Designing a minibinder against a plasmid mobilization protein

How do you cover a long strip of valine, leucine and isoleucine when charged side chains and a stretch of loop lie along its edges? Burying the greasy surface is favorable, but any polar group buried with it needs a partner to replace the water it loses. That is the problem posed by our target, a plasmid mobilization protein from the Pseudomonas putida group.

Here is the target sequence: MIDKKKDRKDKRITVRLTHGELRVLEKKIAEAGYKTVGAFIRDFVVNLKPQVKVGGDVVLVARELMALSSLVSSSAGKSELIKKIKEIDRINVGGAL

We start from this two-helix binder of 67 residues: SDEEIEEGIASLRRIRERFRAAVEKAKAKIAASGDSSSEAKMQLAFLEAIYKGGEAVFDIVFEKLRQ

A model of the two together, with the target as the first chain:
């Protein structure tokens, strides 16, 4: 069982919406199957599953940057960082060719 | 070795340019559409967050390689 003490939902934000904005938000929440606005926003933020039609390039690079960030956070040495960087560069070049 | 580090820096620079180009292309597409809906605003905020987060990662990794 993971310790949930650090995952407490004890912060609040407030936003102002027009009536039209609220109706759109309510529809999107219902269509996604969420019961509350809070659940929808938290899941959207955590998962970063945007409905942005921006092409795969942004998503691909963002995923690889997250992997690099993880290596830095784990105190990886230069050799390991270079290995990962070259891997990312090779995959992106191969994908374009 | 110093040669491997320079190769890594060159590779990282190429990746950063592709990242910047992809983000700018995505932002330009939304701007050109003229869409100012709440959904378009969320998409732009998401892209800006990705851009800022990605640039921070690039900066940290460049610094580590050059130390």
């Amino acid at each position: 069982m993971i310790d949930k003490k650090k995952d407490r939902k004890d912060k609040r934000i407030t936003v102002r919406l027009t009536h039209g904005e609220l109706r759109v938000l309510e529809k999107k929440i219902a269509e996604a199957g969420y019961k509350t606005v809070g659940a929808f926003i938290r899941d959207f933020v955590v998962n970063l599953k945007p409905q942005v039609k921006v092409g795969g390039d942004v998503v691909l690079v963002a995923r690889e940057l997250m992997a690099l960030s993880s290596l830095v956070s784990s105190s990886a040495g230069k050799s390991e960082l270079i290995k990962k960087i070259k891997e990312i560069d090779r995959i992106n070049v191969g994908g374009a060719l | 070795s110093d040669e491997e580090i320079e190769e890594g820096i060159a590779s990282l620079r190429r990746i950063r340019e592709r990242f910047r180009a992809a983000v700018e292309k995505a932002k330009a597409k939304i701007a050109a559409s003229g869409d100012s809906s709440s959904e378009a605003k969320m998409q732009l905020a998401f892209l800006e967050a990705i851009y800022k987060g990605g640039e921070a990662v690039f900066d940290i990794v460049f610094e580590k390689l050059r130390q």

All the structures and effects I describe come from a structure prediction model, not from measurement, and real binding may differ. Mutations are always in the binder, and each mutant is compared with the parent sequence, the best design up to that point.

1. L12M/F46V ranks about level with the parent sequence. In helix 1, methionine keeps the leucine's contact with target I85 and also reaches L68. In helix 2, the smaller valine stays against target V52 but trades L48 for V54. One set of hydrophobic contacts seems to serve about as well as the other, and we keep the parent sequence.

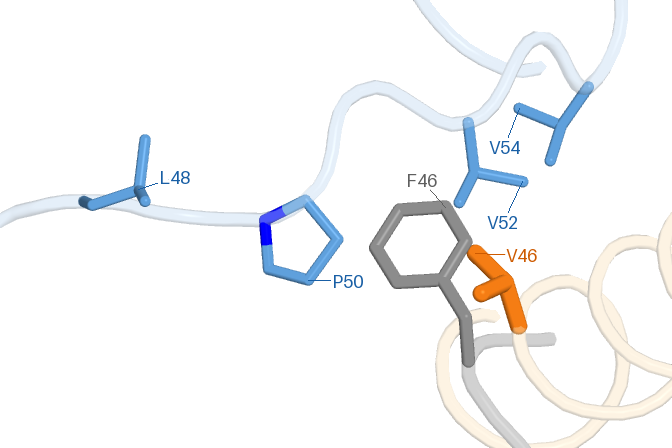
F46V near target L48, V52 and V54, with the old side chain gray, the new one orange and target residues blue. Dashes in these pictures mark polar contacts in a single prediction; the description keeps to bonds found in a majority of the models.

2. L12I/L65V is expected to reduce affinity. Isoleucine still meets target I85. Near the end of helix 2, valine lies against target L81 and I82 and makes a backbone hydrogen bond with K78, where leucine covers K78 and I82. Binder I5 loses target I82. The two beta-branched side chains may fit less comfortably than leucine, but we cannot separate their effects.

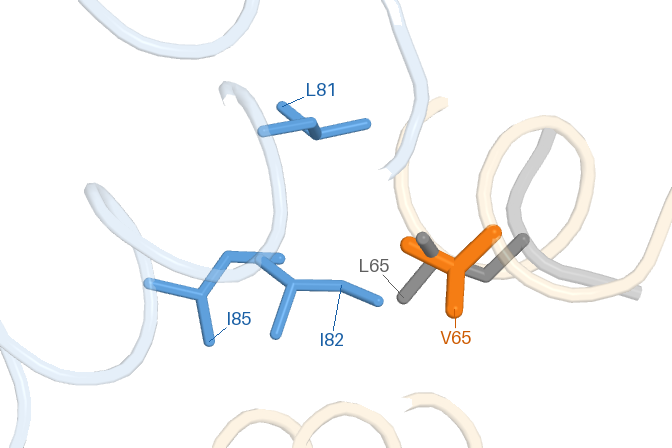
L65V beside target L81, I82 and I85, with the old binder laid onto the new pose.

3. With E7L/K64E, predicted affinity is essentially unchanged. Position 7 gives up its salt bridge to target K86, while position 64 rests against target L81 despite its reversed charge. The salt bridge looks dispensable, although a new contact between binder E4 and target I82 could be compensating. Neither mutation is kept.

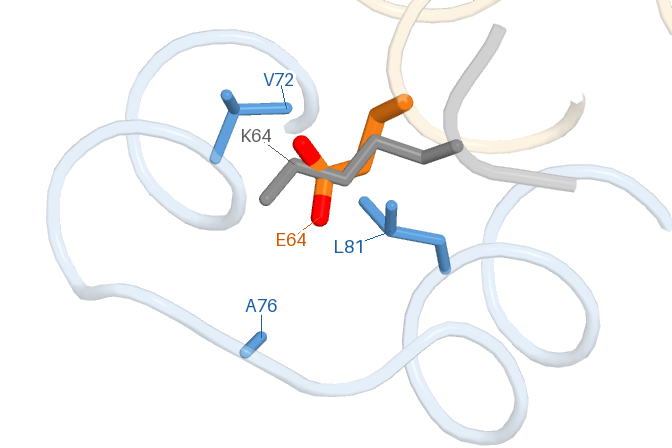
K64E with target V72, A76 and L81.

4. E7L/I15L ranks lower. The same salt bridge goes, and in the middle of helix 1, leucine contacts only target I88, where isoleucine spans I85, I88 and D89. Binder R18 also slips off target N92. Since the previous mutant tolerates E7L, suspicion falls on I15L, a change of shape with no change in size.

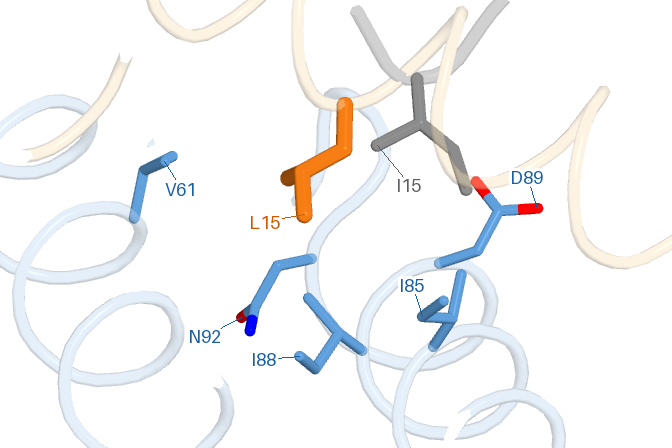
I15L among target I85, I88, D89 and N92.

5. For L12E/V23G, the prediction is reduced affinity. Glutamate still lies against target I85, bringing a charge to a hydrophobic surface. Glycine removes a glancing contact with target V58 and generally weakens a helix. Either could account for the drop.

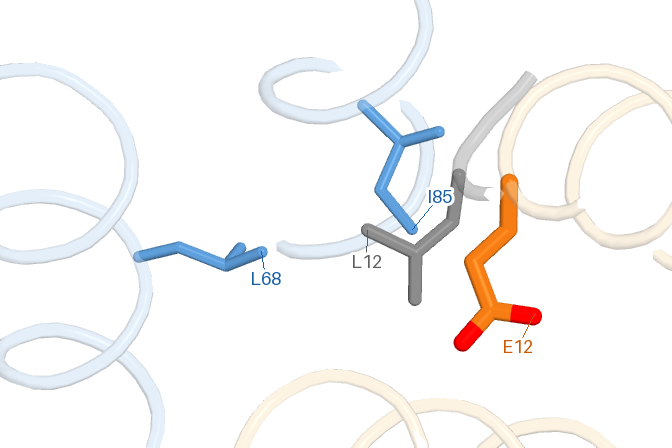
L12E next to target L68 and I85.

6. L12Y/L65K ranks far lower. The binder cannot be placed reliably, so we have no new contacts to read. In the parent sequence, these leucines cover target I85, I82 and K78; extra bulk at one position, charge at the other, or both may spoil that fit.

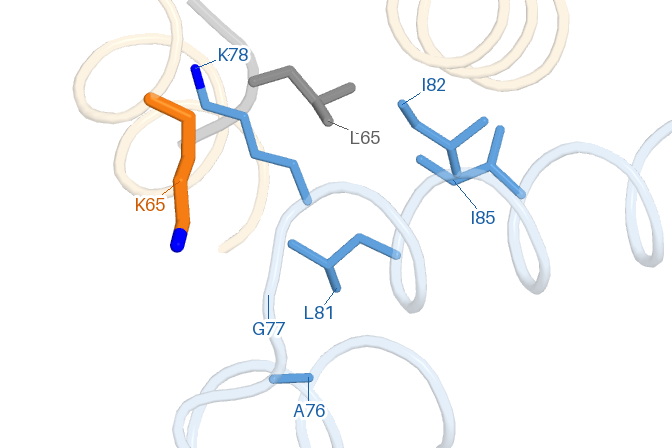
L65K near target K78, L81, I82 and I85, with the mutant laid onto the earlier design's pose.

7. S11Y/F58D is expected to reduce affinity. Tyrosine lies against target K86 and D89 but lacks the serine's hydrogen bond to D89. On helix 2, the phenylalanine covering target L65 becomes a short carboxylate that hardly reaches it. A polar contact and a hydrophobic one are lost together, so both remain suspects.

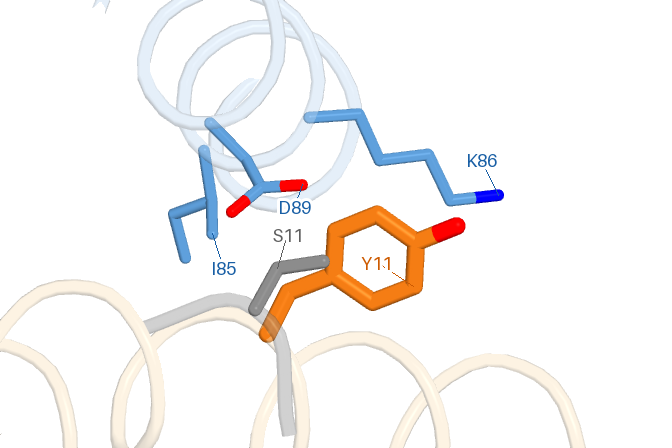
S11Y beside target I85, K86 and D89.

8. V57I/L65E ranks below the parent sequence. Isoleucine keeps the valine's contact with target S69 and adds target L65. Glutamate, however, only grazes target K78 and I82, which the leucine covers. All three mutants that replace binder L65 have now ranked lower, which suggests that leucine matters here, though none tests it alone.

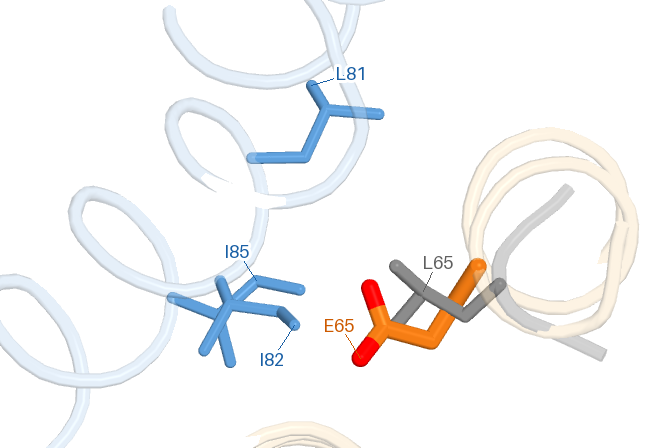
L65E with target L81, I82 and I85, the old binder overlaid on the new pose.

9. R18Y/F46Y is expected to enhance affinity. In helix 1, arginine forms a salt bridge with target D89 and touches N92 and V93; tyrosine instead lies across D57, V61 and V93. In helix 2, the ring at position 46 moves from target L48 and V52 to V54, and binder V23 settles against target V58. An aromatic ring at position 18 plausibly suits the target's valines better than a charged group does, but the credit belongs to the pair. This becomes the parent sequence.

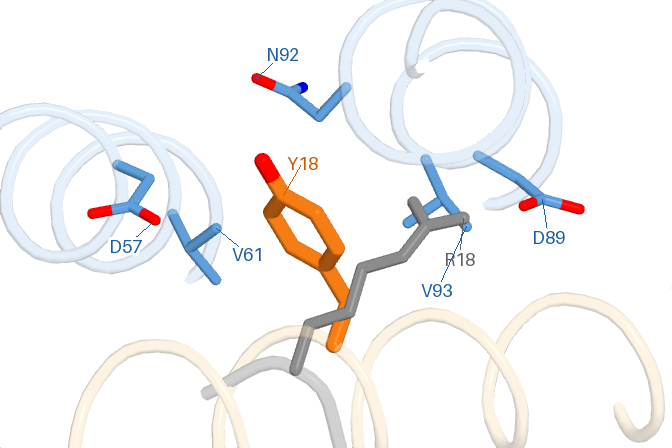
R18Y among target D57, V61, D89 and V93.

10. V57I/K64R leaves the ranking much as it is, and is not kept. Isoleucine touches target L65 and S69, just as valine now does. Arginine retains target L81 and adds a hydrogen bond to the backbone of A76, but repulsion from nearby target K78 may cancel the gain. The tolerance of V57I here also points toward L65E as the trouble in mutant 8.

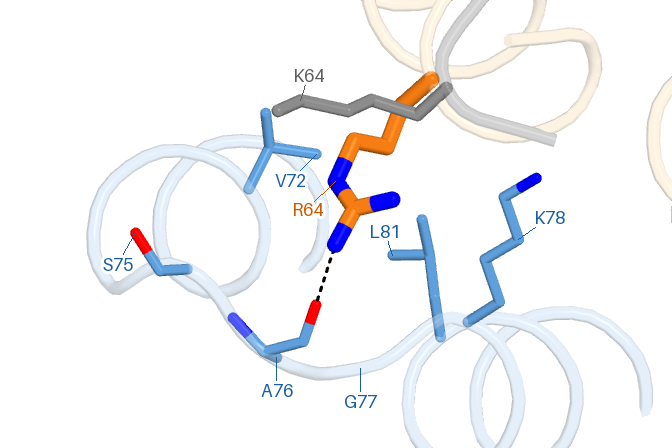
K64R near target A76, K78 and L81.

11. I5V/K64S makes no appreciable difference to expected affinity. Both side chains shorten, so position 5 now only brushes target I82, and position 64 only brushes target L81. Binder V61 and L65 close in on L81, perhaps making up the loss. The parent sequence stands.

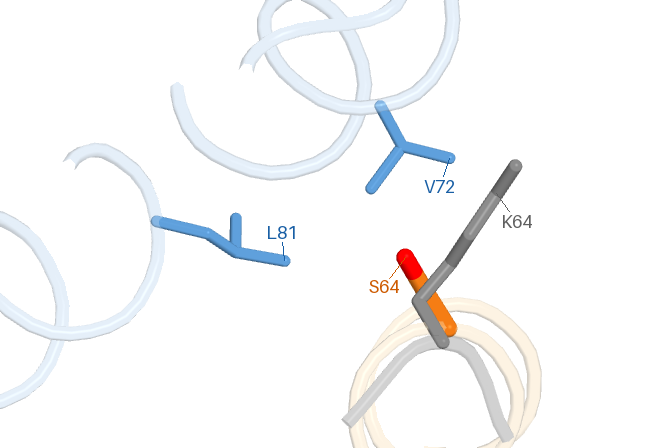
K64S with target V72 and L81.

12. A26N/K29R ranks higher. Late in helix 1, the alanine scarcely reaches the target and the lysine has no steady partner. Asparagine now hydrogen bonds to target D57 and the backbone of G55 while resting on V58, and arginine bonds to the backbone of target K53. Loops often leave backbone groups free for bonding, so these side chains may be securing the target's loop. Binder D35 and Q43 gain contacts there too, although binder Y18 lets go of target D57. We carry both mutations forward in the parent sequence.

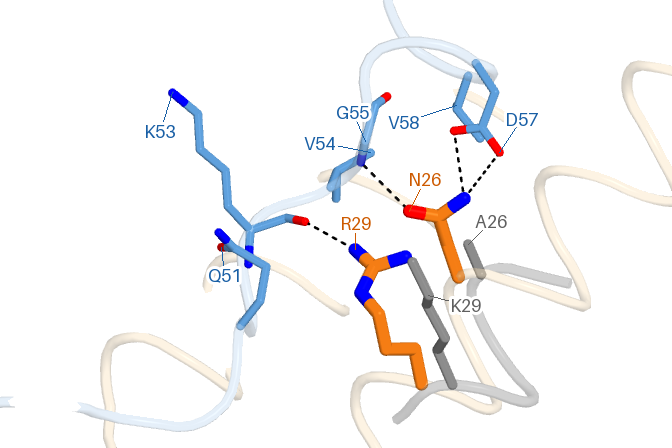
A26N and K29R alongside target K53, G55, D57 and V58.

13. V57I/I60E ranks about the same and is set aside. Position 57 again keeps its partners. Glutamate preserves the isoleucine's contact with target V72 and adds a hydrogen bond to S69, which may only repay the cost of partly burying a charge.

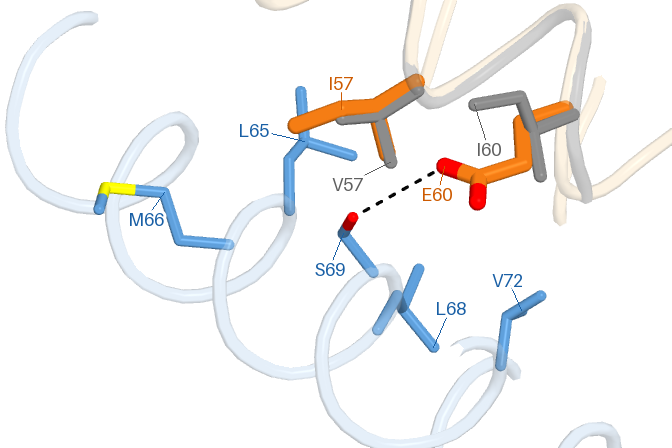
V57I and I60E facing target L65, S69 and V72.

14. S33Q/V61Y is expected to reduce affinity sharply. No trustworthy arrangement of the complex emerges. In the parent sequence, S33 skims target P50 and V52, while V61 sits just within reach of target L68, V72 and I85. A tyrosine may be too large for that space, but without new contacts this is a guess, and S33Q could contribute.

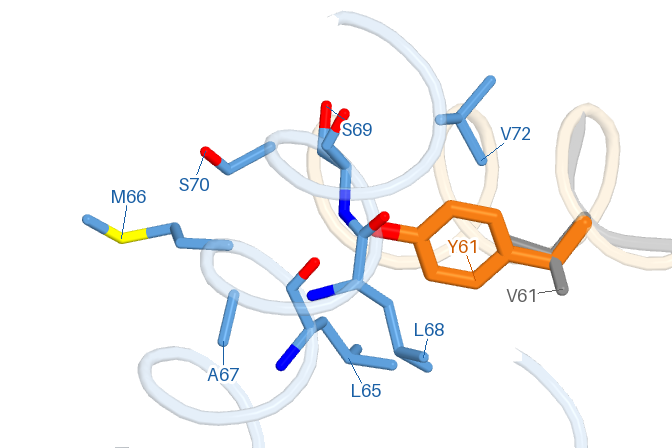
V61Y near target L68, S69 and V72, with the mutant laid onto the earlier design's pose.

15. With K25R/I50A, the ranking holds steady. Arginine maintains the lysine's salt bridge to target D57. Alanine largely withdraws from target V58, but binder F19 picks up both V58 and A62, which may compensate. We stay with the parent sequence.

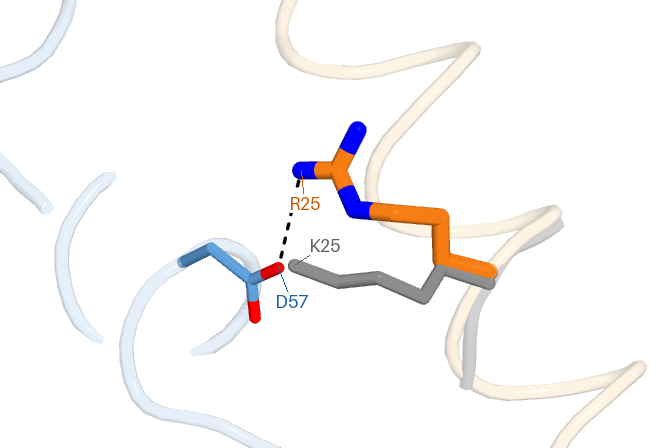
K25R beside target D57.

16. I15A/L47Y ranks far below the parent sequence. Isoleucine at position 15 spans target I85, I88, D89 and V93, whereas alanine merely grazes I88 and N92. Tyrosine keeps the leucine's contacts with target V54 and V58 and bonds to the backbone of G55, but binder N26 and R29 lose their own bonds to the loop backbone. Lost packing at position 15 would echo mutant 4, though the tyrosine may also be disturbing the loop contacts.

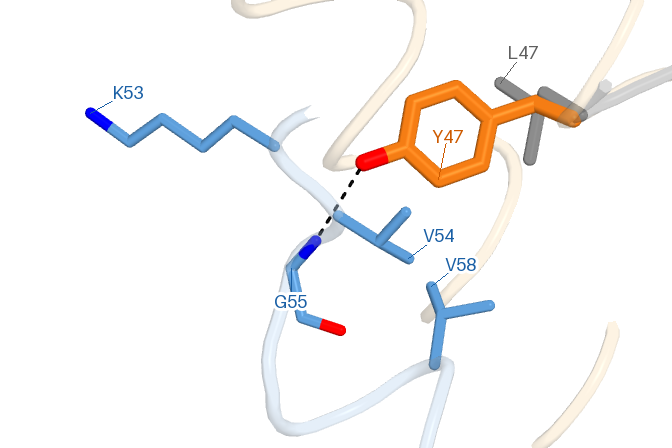
L47Y near target K53, V54, G55 and V58, with the old binder laid onto the new pose.

The best design overall is therefore mutant 12, which carries R18Y/A26N/K29R/F46Y. It ranks far higher than the starting design, and its interface is predicted with confidence.

Here is its sequence: SDEEIEEGIASLRRIREYFRAAVEKNKARIAASGDSSSEAKMQLAYLEAIYKGGEAVFDIVFEKLRQ

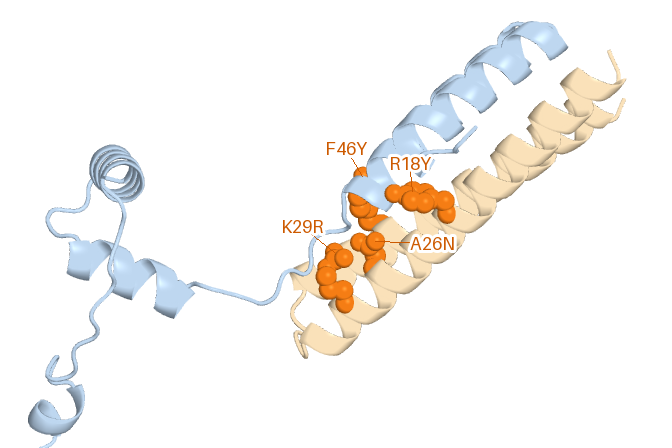
The whole final complex, with the target pale blue, the binder pale orange and side chains that differ from the start as orange spheres.

So what does this target want? The predictions favor a well-fitted hydrophobic face. Binder L12, I15 and L65 cover the target helix bearing I82, I85 and I88, binder F19 and F58 meet target L65, and binder L47 meets target V54 and V58. Isoleucine at position 15 and leucine at 65 have the most consistent support, although every mutation here comes with a partner.

Around that face, the predictions favor the tyrosine pair at binder positions 18 and 46, lying on target valines, and the N26 and R29 pair, offering hydrogen bonds to the target's loop backbone. Binder S11 and R14 partner target D89, and either lysine or arginine at 25 partners target D57. Binder positions 5, 7, 50, 57, 60 and 64 appear more forgiving.

The changes to avoid are those found in the lower-ranking mutants: charge at binder positions 12, 58 or 65, a smaller or reshaped side chain at 15 or 65, glycine at 23, and a bulky ring at 11, 12, 47 or 61.